User: The target is a nucleotidyltransferase family protein from Myxococcota.

Target sequence: MDPDIVLTVSAVANALDALEVSWAVGGSVASTLYGEPRATNDIDIVAALRQPHVDALLATLRPAFYADTLTVRAAVMTHDSFNLIDERTFLKVDVFVPPDGPMGRGQLDRRRRRNLGDALSICVLGPEDTVLQKLRWFRLGGEVSERQWRDIVAVLRLSQPFDETYLRDTAEAASLGPLLVRAMSDARGQSSS

Starting minibinder: SRELRIRLEALKAEMYATLDLKDEVKQELRGVQEASAGTGDKDAQRLIHTLHVTIAELNEKLAGILAQLIITRQQIIEAEAQ

Co-folded model of the target and the binder:
């Protein structure tokens, strides 16, 4: 694991822990842990931030991090996303604020603890939620990224068993059902090799 | 190493400008989406598409700037370890 990723992730994680905000790393870091490893500088964090957390979060991070206060407040209000840039490493962290309620918060309930080398233990989205997040991003990106598709298929192939009822029902509710069926078919076709 | 630090600051300035522009485009996108919600306005839908494309282009530009910042920072570290 790149020591710069460890430095950046631990700074954000420690700030969130100090506020007692639930969080989990997702995206390509998560898919690297569950599927085929690949180099990535993309750091994606789901965090259950609320408005009272914003000033304290930014005060903790600001000596080392760039963040636009108004953008952060808007994202937390509307359950959207914002960027942090670690000016020690120049790594970007995309923070996603889930909606209130069981669908938005449920992925944090299923998070898993994983070690990133000897020095860092992090919370990571579960493999089902990692697949669902990347399927949504694949659809939003026009369904053309072979790299994203390989990440998804690799997680489905390498991190069995899954809660298949949860995965299918959640994908269907998000209009990702056909993409999930296709990804699972591709994963089964490669798993006998 | 002074030349590397000057370059680093120039890249940081470009990073900040790109982030500011992206935030402005995101605010415009939200405004158009809210003003046209439920209307079926096709001109608004074309503008929404254009704003999404612009955000994607700014994200690509930012990724390039950050890659150069990472390289320049590493060069500074190596030069100062001598």
């Amino acid at each position: 694991m790149d020591p710069d990723i460890v430095l950046t992730v631990s700074a954000v994680a420690n700030a969130l822990d100090a506020l007692e905000v639930s969080w989990a790393v997702g995206g390509s870091v998560a898919s690297t842990l569950y599927g085929e490893p690949r180099a990535t500088n993309d750091i994606d964090i789901v965090a259950a931030l609320r408005q009272p957390h914003v000033d304290a979060l930014l005060a903790t991070l600001r000596p080392a991090f760039y963040a636009d206060t108004l953008t952060v407040r808007a994202a937390v209000m509307t359950h959207d996303s914002f960027n942090l840039i670690d000016e020690r490493t120049f790594l970007k962290v995309d923070v996603f604020v889930p909606p209130d309620g069981p669908m938005g918060r449920g992925q944090l309930d299923r998070r898993r603890r994983r070690n990133l080398g000897d020095a860092l233990s992090i919370c990571v989205l579960g493999p089902e939620d990692t697949v669902l997040q990347k399927l949504r991003w694949f659809r939003l990106g026009g369904e053309v990224s072979e790299r994203q598709w390989r990440d998804i298929v690799a997680v489905l192939r390498l991190s069995q068993p899954f809660d298949e009822t949860y995965l299918r029902d959640t994908a269907e509710a998000a209009s990702l059902g056909p993409l999930l069926v296709r990804a699972m078919s591709d994963a089964r076709g490669q798993s006998s090799s | 190493s002074r030349e590397l630090r000057i370059r680093l600051e120039a890249l940081k300035a470009e990073m900040y400008a790109t982030l500011d522009l992206k935030d402005e485009v995101k605010q415009e996108l939200r405004g158009v989406q809210e003003a046209s919600a439920g209307t079926g306005d096709k001109d608004a839908q074309r503008l929404i598409h254009t704003l999404h494309v612009t955000i994607a282009e700014l994200n690509e530009k930012l990724a390039g700037i950050l890659a150069q910042l990472i390289i320049t920072r590493q060069q500074i570290i190596e030069a100062e370890a001598q």

Reply: Every structure and binding outcome discussed here is computed rather than measured.

User: Is Arg30→Pro/Leu69→Ile a gain or a loss for binding? Binder Arg30 grazes target Ala74, and Leu69 rests on target Phe90.

Reply: A large predicted loss. No reliable bound arrangement emerges. Proline may disrupt the first helix, though its effect cannot be separated from isoleucine's.

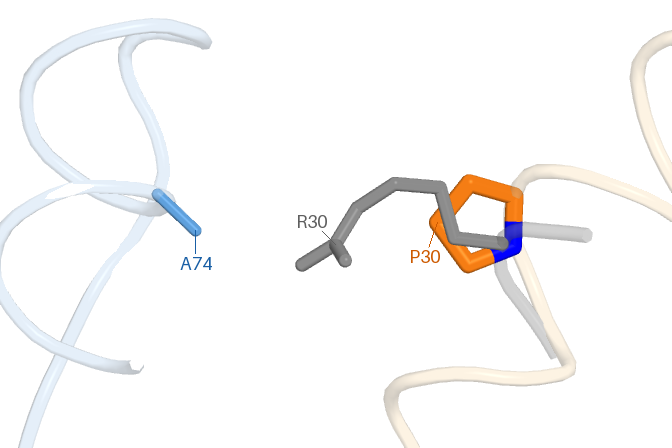
Arg30→Pro is overlaid on the earlier pose near target Ala74, with the old side chain gray, the new one orange and the target blue. Only one of the repeated predictions is pictured each time, with dashes for its possible hydrogen bonds; a bond that most other predictions lack is treated as absent in the text.

User: Would Asp23→Glu/Leu62→Gln strengthen the grip? Asp23 hydrogen-bonds to target Thr71 near target Asp68, and Leu62 lies against target Lys92.

Reply: No, the modelled grip is far weaker, with no dependable docking. Glutamate keeps a negative charge near target Asp68, while glutamine replaces a hydrophobic contact; either could contribute.

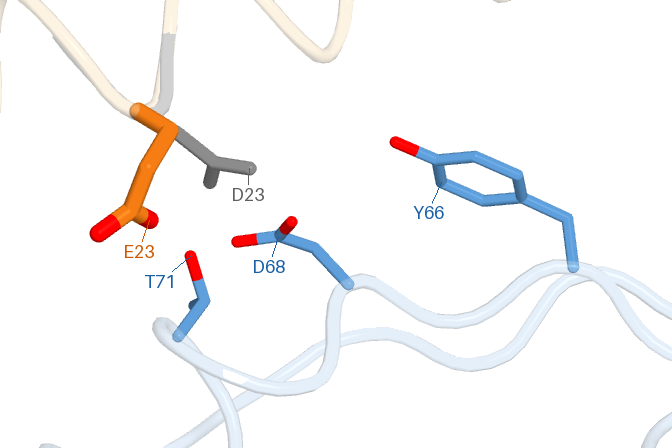
Asp23→Glu is overlaid on the earlier pose beside target Tyr66, Asp68 and Thr71.

User: Which way does Arg5→Tyr/Asn59→Asp shift affinity? Neither original residue steadily touches the target.

Reply: Upward; predicted affinity rises, and this becomes the parent sequence. Neither new residue makes steady contact, so direct interactions don't explain the gain. Elsewhere, binder Arg30 settles against target Ala74, and Leu62 against target Ile85.

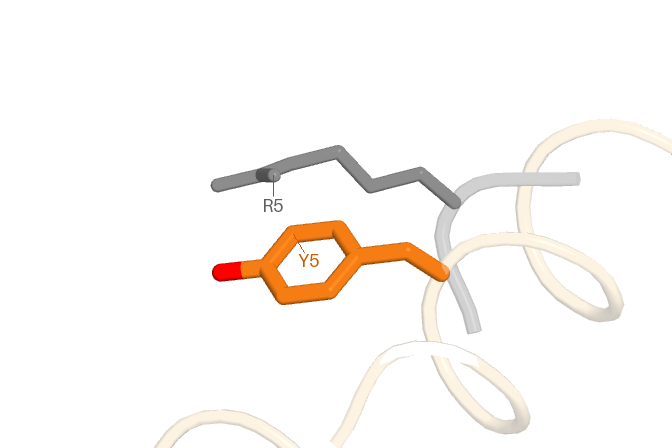
Arg5→Tyr is shown with no target residue close enough to draw.

User: Before I order Leu19→Phe/Ala63→Asp, does it hurt binding? Leu19 touches target Tyr66 and Ile85; Ala63 has no steady partner.

Reply: No, it's predicted to be neutral, so the parent sequence stays. Phe19 adds contact with target Asn83 and Asp63 forms a salt bridge with target Lys92, without evident net benefit.

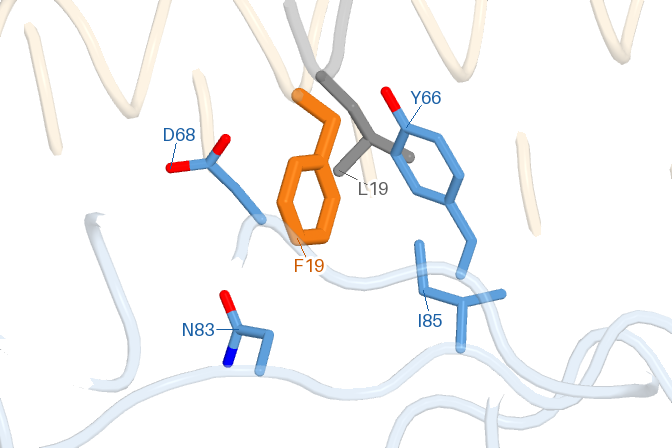
Leu19→Phe appears among target Tyr66, Asp68, Asn83 and Ile85.

User: What would you expect from Tyr16→Phe/Arg30→Gln? Tyr16 touches target Tyr66 and hydrogen-bonds to target Glu87; Arg30 leans on target Ala74.

Reply: Expect weaker binding. Phe16 still touches target Glu87 but loses the hydrogen bond and the tyrosine contact, while Gln30 only brushes target Leu70. The missing hydroxyl may matter, though neither change is isolated.

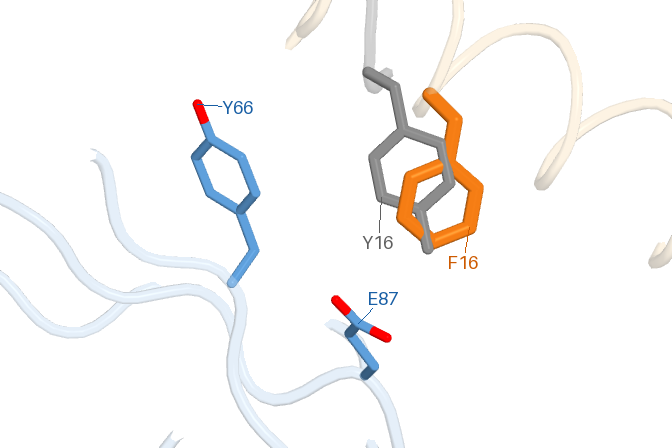
Tyr16→Phe is shown beside target Tyr66 and Glu87.

User: Is Asp23→Tyr/Arg73→Gln a gain or a loss? Asp23 hydrogen-bonds to target Tyr66 and Thr71. Arg73, on the second helix, salt-bridges target Asp4, bonds to target Arg88's backbone and touches target Thr89 and Phe90.

Reply: A large loss, as modelled. The binder shifts, and neither new residue holds a contact. Removing polar anchors from both helices probably unseats it.

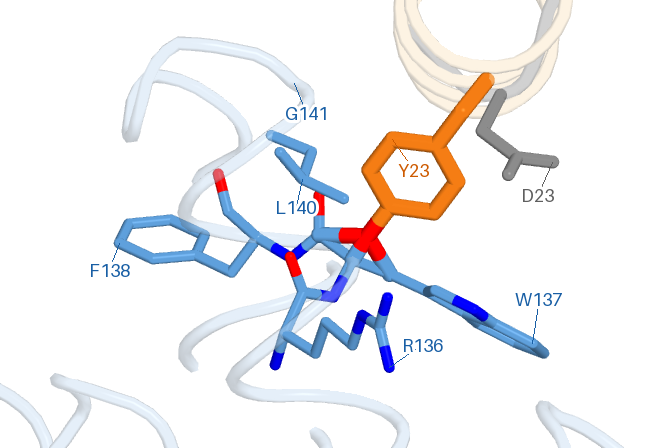
Asp23→Tyr is shown near target Arg136, Trp137 and Phe138, with the old binder overlaid on the new pose.

User: Would Lys22→Arg/Arg73→Leu strengthen the grip? Lys22 hydrogen-bonds to target Asn83, and Arg73 holds target Asp4 and Arg88.

Reply: No, the predicted grip weakens. The binder docks differently, with Arg22 reaching target Thr89's backbone and Phe90, and Leu73 meeting target Asp68 and Leu70. Leucine cannot replace arginine's polar bonds, which may explain the move.

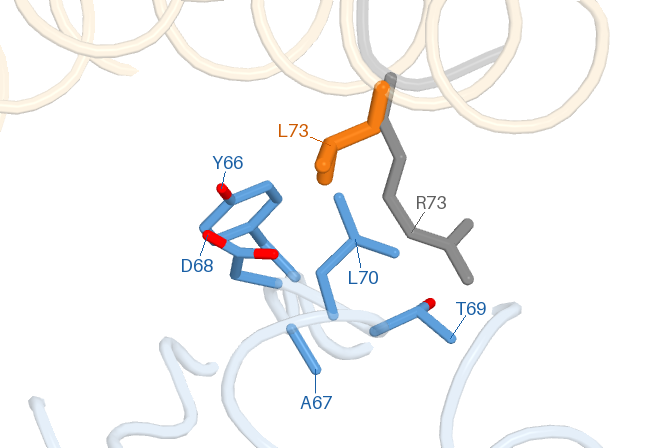
Arg73→Leu is shown along target Tyr66 through Leu70, with the old binder overlaid on the new pose.

User: Predict how Lys22→Met/Ala63→Asp shifts affinity. Lys22 bonds to target Asn83, while Ala63 makes no steady contact.

Reply: Upward; computed affinity rises, making this the parent sequence. Met22 gives up the bond, but binder Asp59 and Asp63 both form salt bridges with target Lys92. Removing a nearby positive charge may help that pairing, since the earlier Asp63 variant, which keeps Lys22, shows no gain.

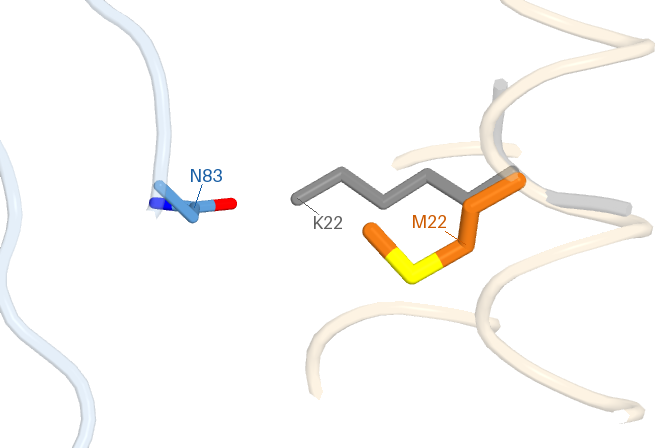
Lys22→Met appears beside target Asn83.

User: Does Asp23→Asn/Asp59→Gln hurt binding? Asp23 bonds to target Tyr66 and Thr71 beside target Asp68; Asp59 pairs with target Lys92.

Reply: No, the prediction is essentially neutral, and the parent sequence stays. Asn23 keeps both hydrogen bonds without the like charge, while Gln59 loses the salt bridge. The effects may cancel.

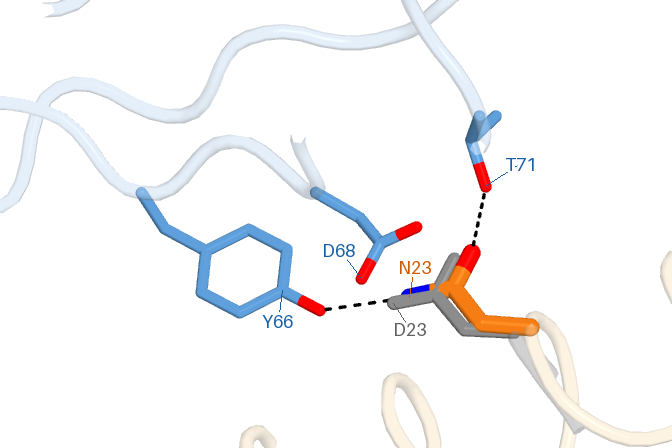
Asp23→Asn is shown with target Tyr66, Asp68 and Thr71.

User: What would you expect from Leu19→Phe/Asp23→Asn? Leu19 rests on target Tyr66 and Ile85, and Asp23 sits against target Asp68.

Reply: Expect stronger binding; this variant becomes the parent sequence. Phe19 spans target Tyr66, Ala67, Asn83 and Ile85, while Asn23 lies against target Asp68 and Thr71. Broader packing and less repulsion plausibly work together.

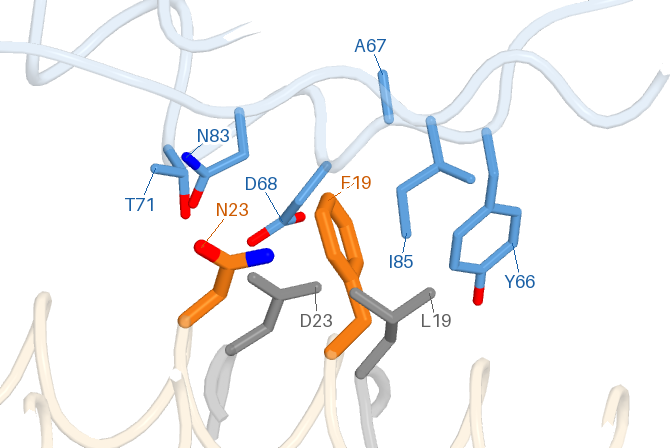
Leu19→Phe/Asp23→Asn appears among target Tyr66, Ala67, Asp68, Thr71, Asn83 and Ile85.

User: Is Ala13→Pro/Met22→Lys a gain or a loss? Ala13 has no steady partner, and Met22 just brushes target Asn83.

Reply: A predicted wash, so neither change is kept. Lys22 regains its bond to target Asn83 but sits near positively charged target Lys92, perhaps offsetting the benefit. Pro13 makes no steady contact.

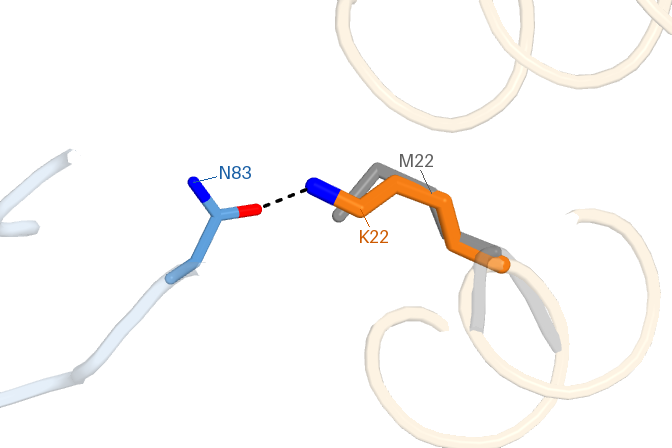
Met22→Lys is shown next to target Asn83.

User: Would Met15→Pro/Gln27→Tyr strengthen the grip? Met15 contacts target Ile85, and Gln27 skims target Leu70.

Reply: No, the modelled grip weakens. Tyr27 reaches target Leu70 and Ala74, but binder positions 15, 62 and 66 all lose target Ile85. Proline may distort the helix beside this hydrophobic patch.

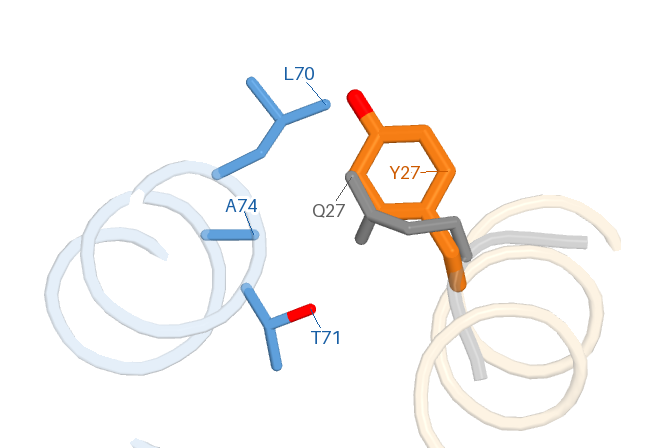
Gln27→Tyr appears beside target Leu70, Thr71 and Ala74.

User: Which way does Gln27→His/Arg46→Lys move affinity? Gln27 grazes target Leu70; Arg46 has no steady contact.

Reply: Neither way; predicted affinity holds, as does the parent sequence. His27 hydrogen-bonds to target Asp68 and touches target Leu70 and Thr71, while Lys46 stays unengaged. Binder Asn23 and Leu66 each lose some packing, possibly evening things out.

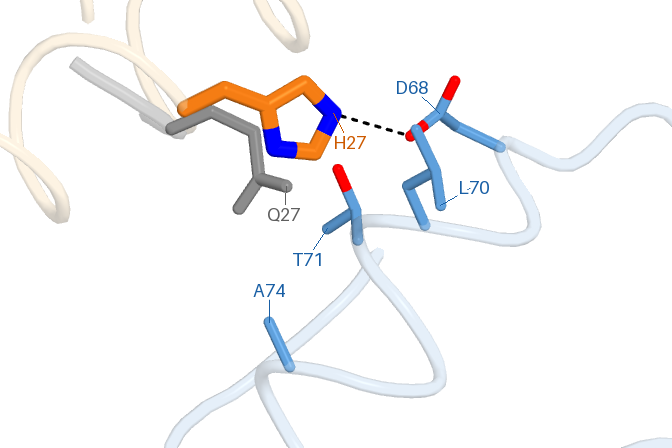
Gln27→His is shown with target Asp68, Leu70, Thr71 and Ala74.

User: Before I order Gln74→Arg/Gln75→Met, does it hurt binding? Neither glutamine steadily touches the target.

Reply: No, it's computed to be about neutral and isn't carried forward. Arg74 forms salt bridges with target Asp2 and Asp4, while Met75 finds no partner. Water may compete with those bridges, limiting their value.

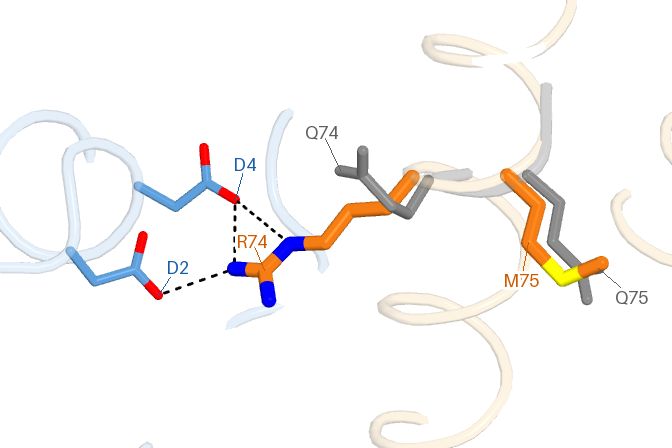
Gln74→Arg/Gln75→Met appears near target Asp2 and Asp4.

User: What would you expect from Lys12→Ala/Asp59→Glu? Lys12 lies on target Phe90, and Asp59 pairs with target Lys92.

Reply: Expect roughly unchanged binding, leaving the parent sequence in place. Both contacts disappear, and Glu59 merely brushes target Asn83, suggesting that neither interaction is essential here.

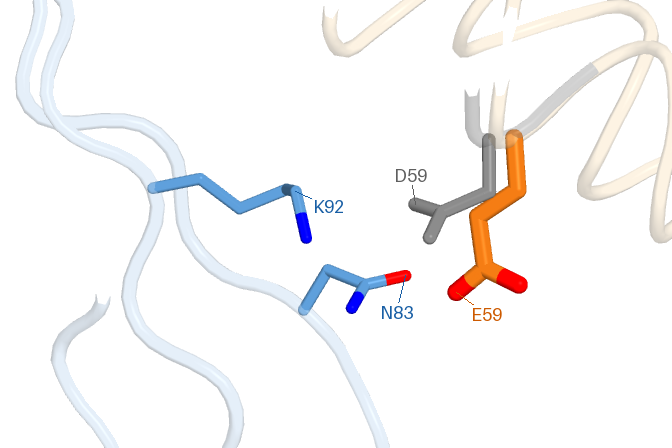
Asp59→Glu is shown beside target Asn83 and Lys92.

User: Is Leu62→Ala/Arg73→Glu a gain or a loss? Leu62 touches target Ile85 and Lys92; Arg73 engages target Asp4, Arg88 and Phe90.

Reply: A large predicted loss. Ala62 loses its contacts, and Glu73 retains only target Phe90. Lost hydrophobic packing and a reversed charge near target Asp4 are both plausible causes.

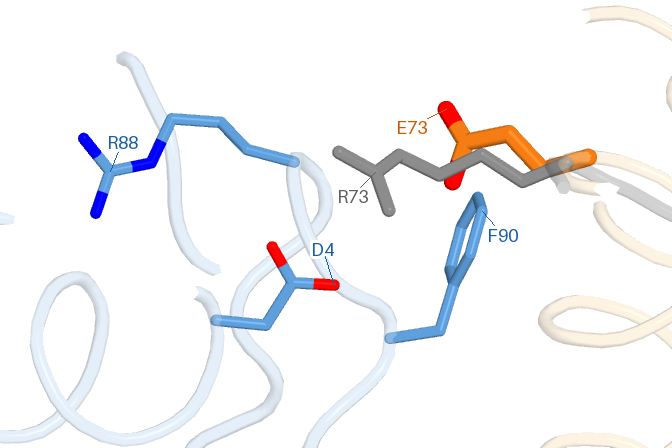
Arg73→Glu appears with target Asp4, Arg88 and Phe90.

User: Would Phe19→Leu/Leu66→Ile strengthen the grip? Phe19 covers target Tyr66, Ala67, Asn83 and Ile85; binder Leu66 contacts target Ile85, Phe90 and Lys92.

Reply: No, the predicted grip weakens. Leu19 keeps only target Tyr66 and Ile85, and Ile66 only target Lys92. The smaller side chain at 19 and altered branching at 66 probably fill the interface less well.

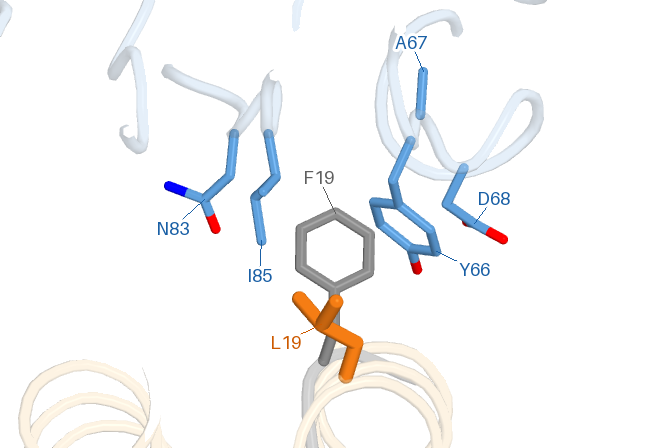
Phe19→Leu is shown among target Tyr66, Ala67, Asp68, Asn83 and Ile85.

User: Which design is best overall?

Reply: The variant carrying Arg5→Tyr/Leu19→Phe/Lys22→Met/Asp23→Asn/Asn59→Asp/Ala63→Asp. It is predicted to be far better than the start, with a confidently modelled interface.

Its sequence: SRELYIRLEALKAEMYATFDLMNEVKQELRGVQEASAGTGDKDAQRLIHTLHVTIAELDEKLDGILAQLIITRQQIIEAEAQ

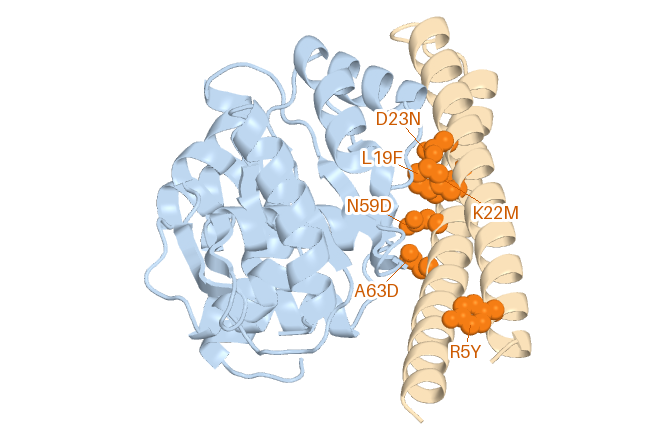
The whole complex shows the target in pale blue and the binder in pale orange, with side chains that differ from the start as orange spheres.

User: What does this target want from a binder?

Reply: The predictions favor hydrophobic coverage of target Tyr66, Ile85 and Phe90, supplied by an aromatic ring at binder position 19, methionine at 15 and leucines at 62, 66 and 69. Around that core, they favor tyrosine at 16 to bond with target Glu87, and arginine at 73 to hold target Asp4 and the Arg88 backbone.

They also favor matching the local charge: neutral asparagine at binder position 23 beside target Asp68, and aspartates at 59 and 63 with an uncharged residue at 22 near target Lys92, although the bridge from 59 seems dispensable. Extra polar contacts at the rim bring no clear benefit.

The predictions argue against replacing binder Arg73, making Leu62 small or polar, or placing proline at contact positions 15 and 30. Because the changes come in pairs, each single-position preference remains an inference.